User: The target is molybdenum cofactor guanylyltransferase from Haloarculaceae.

Target sequence: MIDAGLATPATGVVVAGGRGRRFGDREKALAPLGGRPMLDHVVGRVGSVTGDVVVNCRADQREAFAAALSDRARGVRFAVDERPDEGPLTGLRDAFRLVETEYAVAVACDMPLVEPPSLAALLERVPEGPCAVVPTTADGPEPLHAVYPVAETIEAAGAALDDGERSLRAVLRRLPTRELDVASAAVGRRSLTSVDTPADVAIAARRFDPVRSE

Starting minibinder: DPEEDVELDREILESKIRKLADALEDYVAALRSGESSPEEIAEAKAEFEKAIRKVLRSYAFFVQSLEALARQ

Backbone model:
């Protein structure tokens, strides 16, 4: 007997349409970590929790991202930004429009150490009624490592944009939100480690290097 | 391994501190340019403020790794 009835149905959404200003003209999402692109690590880890994954990207990224995901790309849908470079709020909303499940698990492409058990813990804490579930740290909530009620989030994003707000934290303020403190919750700090620069890539790569697994 | 976690978290914290310094330099440059638009200045400020938050997060994670090592 498969216990599928306890899993909250959700779609993974990987937000990858940003530009890495400290990476020059290179695509940060394609930086190799242990011989695989950073994007592939994130998509694989998110997909292990949700099954279905939507990847948000710019139009100029789609071909390279599909190549980087190789065989995995057959199970991935791409949400191409309608208007490039308008920030992660619009990218999230565009991706959520492709989602058919009530909830989505949204993860930034720059979190290659994201932990499936941490994502599952957020999903497990979805209450009755529409509510975002987001981890918090000393710097506040992490909106791109979180669970969202899809329809309500699309509406909140639209309202935020109408008010001239472009941050995902503004979207969270417009939603019922359950915050889980990382220091005391089942969400591991490693899941929230971001890779922003080439130096960060070098540091993170050591976790994917078999020679250094002593 | 708690010692490996401390080393990793320390290196990440140091990296975020360097990024913060770069973001501050960019913000100061935008203010001093005389040719930067208000939107460009606001964007540089927002990037600087985001870098501060990333240092705070990395610091908290480093402290947690030190606490985990101390309990070993």
């Amino acid at each position: 007997m498969i216990d599928a009835g306890l899993a909250t149905p959700a779609t993974g959404v990987v937000v990858a349409g940003g530009r890495g200003r400290r990476f020059g003209d290179r695509e940060k999402a394609l930086a190799p970590l242990g011989g695989r692109p950073m994007l592939d690590h994130v998509v694989g880890r998110v997909g292990s929790v949700t099954g279905d994954v939507v990847v948000n990207c710019r139009a100029d990224q789609r071909e390279a991202f599909a190549a980087a995901l190789s065989d995995r790309a057959r199970g991935v849908r791409f949400a191409v930004d309608e208007r490039p470079d308008e920030g992660p709020l619009t990218g999230l909303r565009d991706a959520f429009r492709l989602v058919e499940t009530e909830y989505a698990v949204a993860v930034a492409c720059d979190m290659p150490l994201v932990e499936p058990p941490s994502l599952a813990a957020l999903l497990e804490r979805v209450p009755e009624g529409p509510c975002a579930v987001v981890p918090t740290t000393a710097d506040g909530p992490e909106p791109l490592h979180a669970v969202y009620p899809v329809a309500e989030t699309i509406e909140a994003a639209g309202a935020a944009l109408d008010d001239g707000e472009r941050s995902l934290r503004a979207v969270l303020r417009r939603l019922p939100t359950r915050e889980l403190d990382v220091a005391s919750a089942a969400v591991g700090r490693r899941s929230l480690t971001s890779v922003d620069t080439p130096a960060d890539v070098a540091i993170a790569a050591r976790r994917f290097d078999p020679v250094r697994s002593e | 391994d708690p010692e490996e976690d401390v080393e990793l978290d320390r290196e990440i914290l140091e990296s975020k501190i360097r990024k913060l310094a770069d973001a501050l330099e960019d913000y100061v440059a935008a203010l001093r340019s005389g040719e930067s638009s208000p939107e460009e200045i606001a964007e540089a400020k927002a990037e600087f403020e985001k870098a501060i938050r990333k240092v705070l997060r990395s610091y908290a994670f480093f402290v947690q790794s030190l606490e985990a090592l101390a309990r070993q």

Model: All structures and effects here are computed predictions, and none is confirmed by experiment.

User: What happens with L8Y, D9Y and Q64Y in the binder?

Model: This mutant is expected to be a far weaker binder. Originally, L8 on helix 1 lies against target R190, I203 and R207, D9 pairs with target R189 and R190, and Q64 on helix 2 only grazes the surface. Three tyrosines may be too bulky, but no reliable pose emerges to show it.

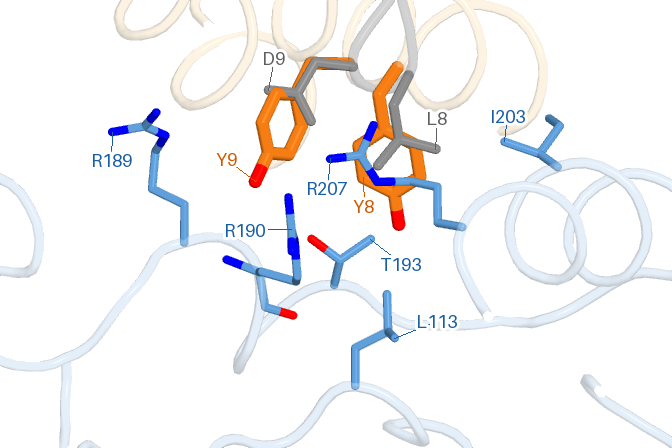
L8Y and D9Y near target R189, R190 and R207, with old side chains gray, new ones orange and target residues blue. Throughout, dashed lines are the polar contacts of just the one model drawn; some don't hold up in repeat predictions, and the text doesn't count them.

User: What about D5N, S15A and R57N?

Model: The combination is predicted to be strongly deleterious, with no dependable placement. It removes the charges that link D5 to target R189, R190 and R207, and R57 to target D139 and E142, along with the S15 hydroxyl that bonds to target D200. Any of these losses could matter.

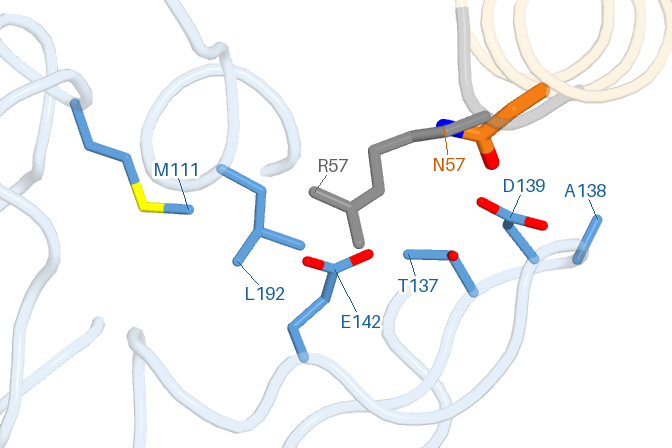
R57N beside target D139 and E142.

User: And F61D alone?

Model: A much weaker binder is expected. F61 on helix 2 rests against target T137, R189 and L192, whereas the mutant cannot be placed reliably. A small, charged side chain probably cannot supply the ring's nonpolar packing.

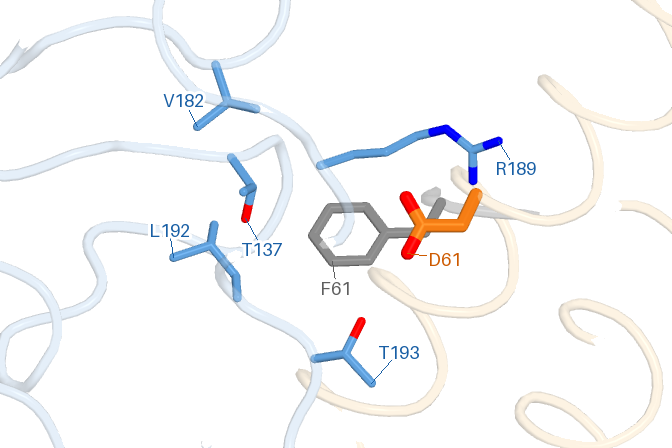
F61D among target T137, R189 and L192.

User: How does A60D fare?

Model: It is predicted to be neutral. Aspartate packs against target A138, which alanine only brushes, while binder L8 loses contact with target I203. The starting design remains the running best.

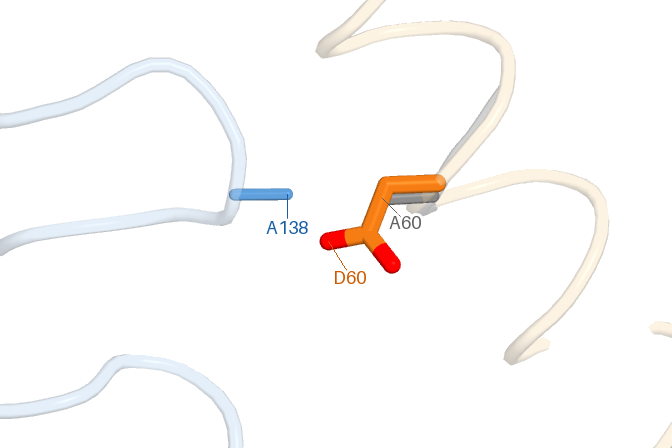
A60D next to target A138.

User: What does D9F do?

Model: This replacement is predicted to be beneficial, and it enters the running best. Salt bridges to target R189 and R190 give way to packing against the same residues. Arginine offers a flat guanidinium group and a hydrocarbon stem, both plausible partners for a ring. That apparently outweighs the losses, which include binder D5's bridges to target R189 and R207.

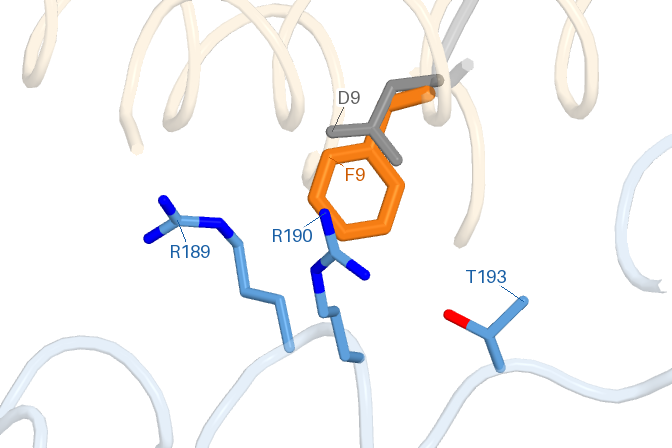
D9F beside target R189, R190 and T193.

User: Suppose K19D, A23M and E47D are added.

Model: The mutant is expected to be a stronger binder and becomes the running best. D19 keeps the lysine's contact with target T197 and adds a salt bridge to target R22. Binder positions 23 and 47 previously lack steady contacts; now M23 lies against target R22, while D47, like binder E43, pairs with target R21. Acids seem to suit these arginines, though no replacement can be credited individually.

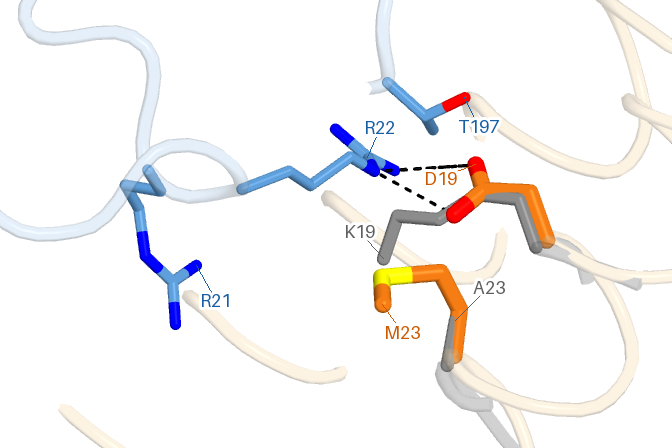
K19D and A23M near target R21, R22 and T197.

User: What about K16L on that background?

Model: It is predicted to be highly deleterious. K16 on helix 1 bridges target D196 and D200 and hydrogen bonds to the backbone of target S194. Leucine does neither and hardly reaches that surface, suggesting that this acidic patch needs a positive partner.

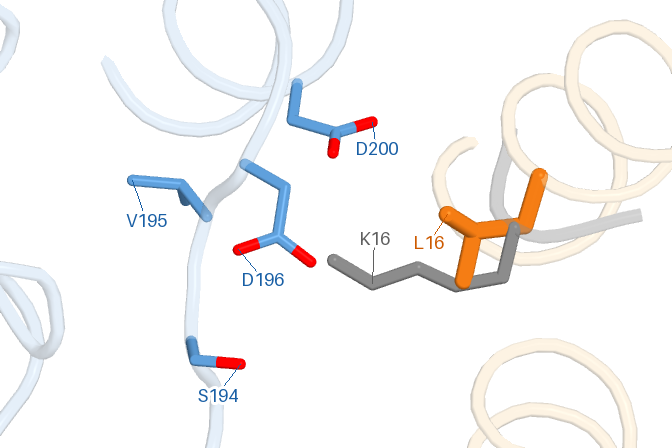
K16L facing target S194, D196 and D200.

User: How do E7D, R57K and F61Y compare with the running best?

Model: Together they are expected to give a weaker binder. K57 retains the arginine's bonds to target E142 and the L192 backbone but loses target T137 and D139. Y61 keeps the phenylalanine's partners, and binder position 7 stays peripheral. The lost arginine contacts are a plausible cause, though not an isolated one.

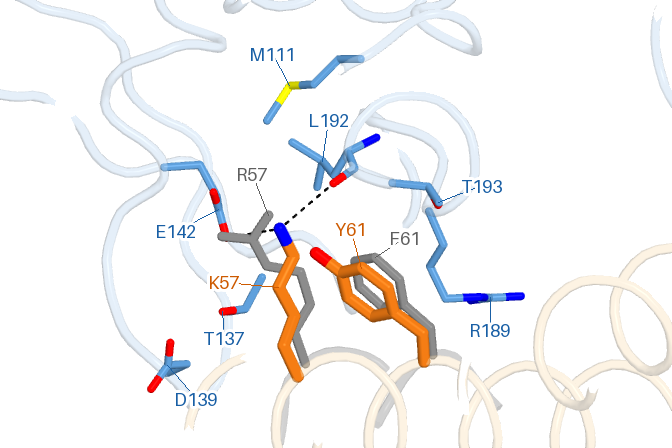
F61Y and R57K near target T137, D139, E142 and L192.

User: And D1S?

Model: The predicted effect is neutral, so the running best stands. Neither side chain at the binder's N-terminus makes steady contact with the target.

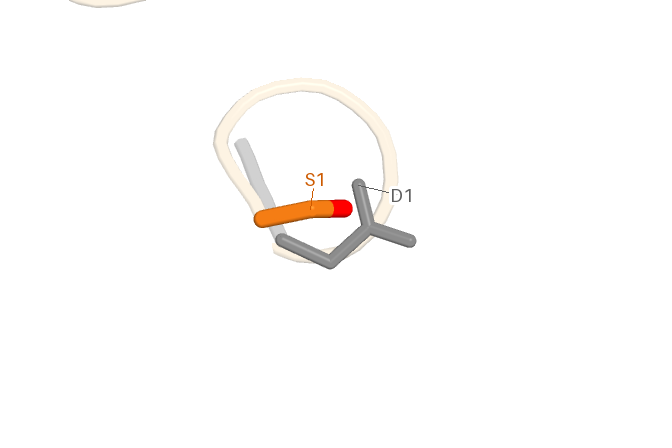
D1S, with no target residue close enough to draw.

User: What follows from E11L, K16E and R57Y?

Model: A far weaker binder is expected, with no trustworthy pose. The replacements remove the charges that pair E11 with target R206 and R207, and R57 with target D139 and E142. K16E also puts an acid where it would probably repel target D196 and D200.

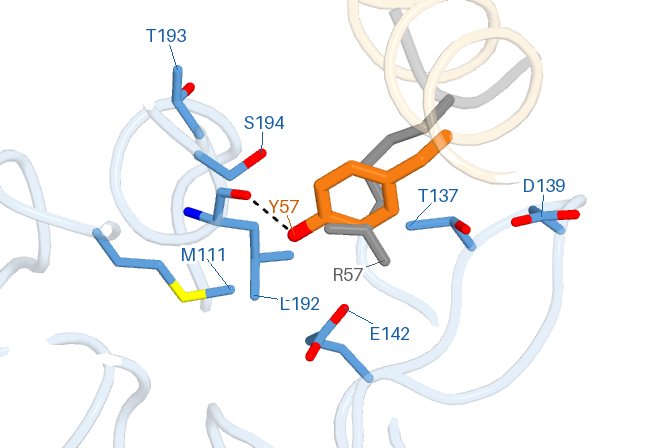
R57Y near target T137, D139 and E142.

User: How about L8E, K54A and F61W?

Model: These are predicted to be strongly deleterious. E8 turns packing against target R190 and R207 into salt bridges, and W61 exchanges target T137 for T193 while bonding to the target's R189 backbone. A54 loses the lysine's bonds to target S194 and D196. The new polar contacts apparently fail to compensate for what is given up.

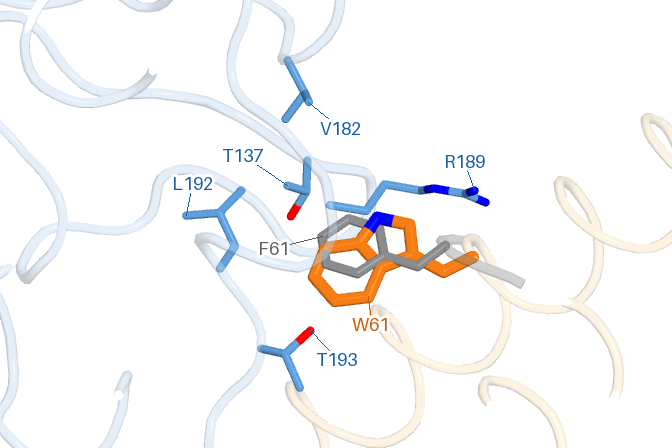
F61W among target R189, L192 and T193.

User: What of L8Y, F9L and E43Y?

Model: The mutant is expected to be a much weaker binder. Y8 leaves target R190 for L113 and I203, L9 only skims target R189 and T193, and Y43 loses the glutamate's hold on target R21. Poorer engagement of both arginine patches may explain the drop.

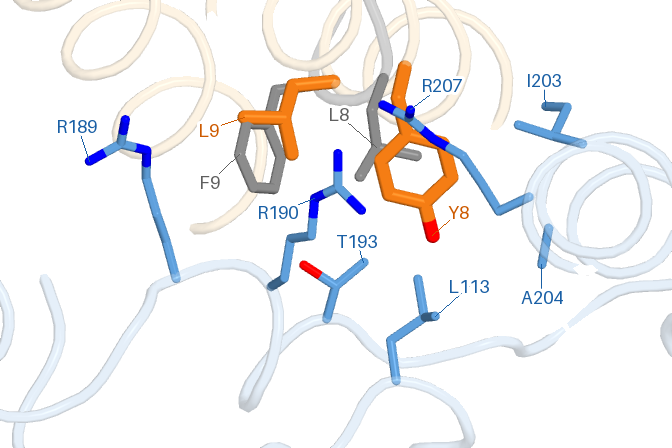
L8Y and F9L near target L113, R189, R190 and I203.

User: And E4D, D5M and F61Q?

Model: A large deleterious effect is predicted. D4 loses the salt bridge to target R207, and M5 merely packs against target R190 instead of pairing with its charge. Q61 trades the ring's packing for hydrogen bonds to target T193 and the R189 backbone, possibly a poor exchange.

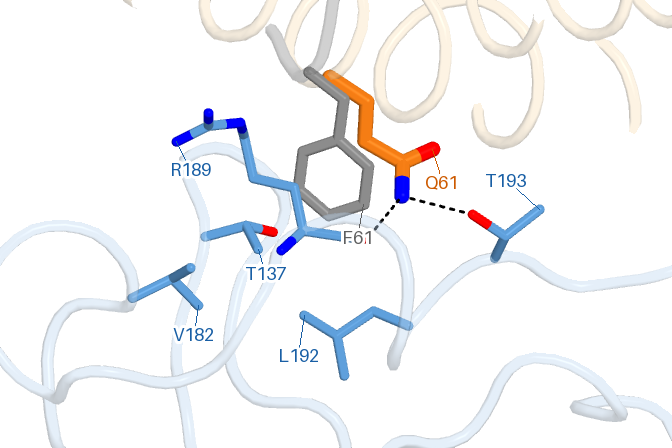
F61Q beside target R189, L192 and T193.

User: What does F9S do by itself?

Model: It is expected to make a weaker binder. Serine has no steady target contact, and although binder A60 and F61 pick up target R189 and R190 respectively, F61 loses target T137 and L192. The F9 ring may therefore both cover the arginines and help keep helix 2 seated.

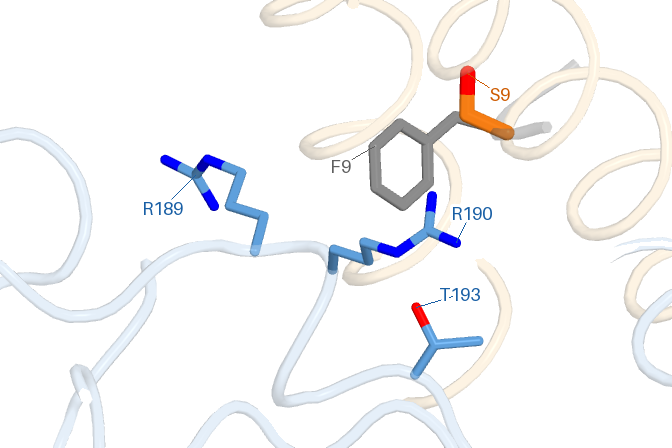
F9S near target R189, R190 and T193.

User: How do E4K, D5S and F61I fare?

Model: They are predicted to be highly deleterious. K4 and S5 give up salt bridges to target R207 and R190. I61 still meets target R189 and L192 but misses T137, and binder R57 loses its bond to the target backbone. Both lost charge pairing and altered packing could contribute.

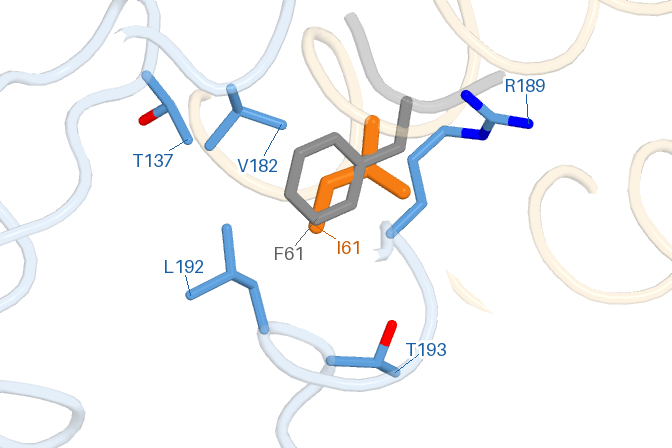
F61I among target T137, R189 and L192.

User: What happens with D5R, K54G and A68D?

Model: The expectation is a far weaker binder, and its placement is uncertain. D5R brings a like charge toward target R190, while K54G removes the side chain that bonds to target S194 and D196 and may loosen helix 2. The original A68 only grazes target R189, so its role is unclear.

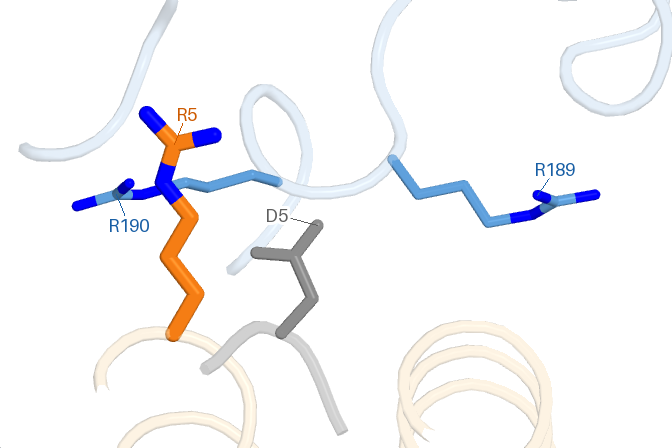
D5R beside target R189 and R190.

User: What about E4D, F9R and I12Q?

Model: This set is predicted to be severely deleterious and yields no reliable pose. E4D shortens the acid that reaches target R207, F9R puts positive charge by target R189 and R190, and I12Q makes a contact with target T193 and I203 polar. Repulsion and lost packing are plausible causes.

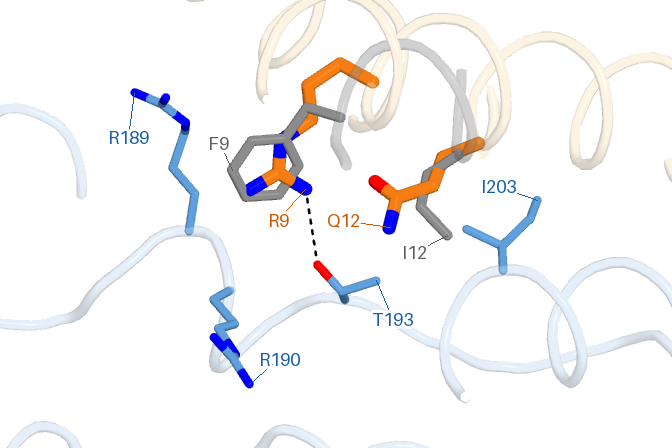
F9R and I12Q near target R189, R190, T193 and I203.

User: And F9A, D19K and M23A?

Model: A much weaker binder is expected. The alanines lose the packing of F9 against target R189 and R190, and of M23 against target R22. K19 touches that same arginine, but with a like charge in place of a salt bridge, which probably adds to the cost.

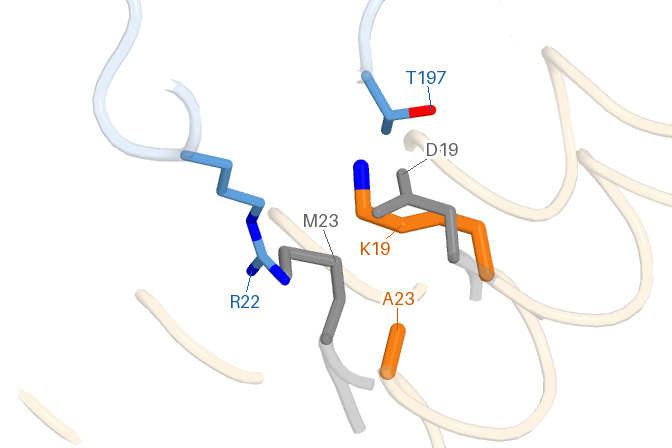
D19K and M23A near target R22 and T197.

User: Which design is best overall?

Model: The one carrying D9F, K19D, A23M and E47D. It is expected to be a far stronger binder than the start, and its interface is predicted with confidence.

Final sequence: DPEEDVELFREILESKIRDLADMLEDYVAALRSGESSPEEIAEAKADFEKAIRKVLRSYAFFVQSLEALARQ

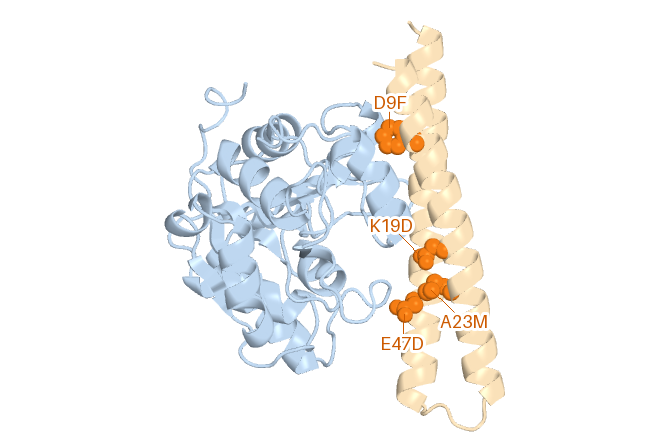
The final complex, with the target pale blue, the binder pale orange and side chains that differ from the start as orange spheres.

User: What does this target want from a binder?

Model: The predictions favor phenylalanine at binder position 9, against target R189 and R190, and at 61, against target T137, R189 and L192. They also favor lysine at binder position 16, facing target D196 and D200. Single replacements support all three.

Evidence from combined replacements is less direct. It favors keeping binder R57 for target D139 and E142, binder K54 for target S194 and D196, and binder D19, M23, E43 and D47 around target R21 and R22. Early in helix 1, it supports nonpolar side chains at 8 and 12, with acids at 4, 5 and 11 facing target R190, R206 and R207.

The predictions argue against small or polar substitutes for the two rings, removing the positive charges that face target acids, and placing positive charges beside the target arginines that helix 1 engages.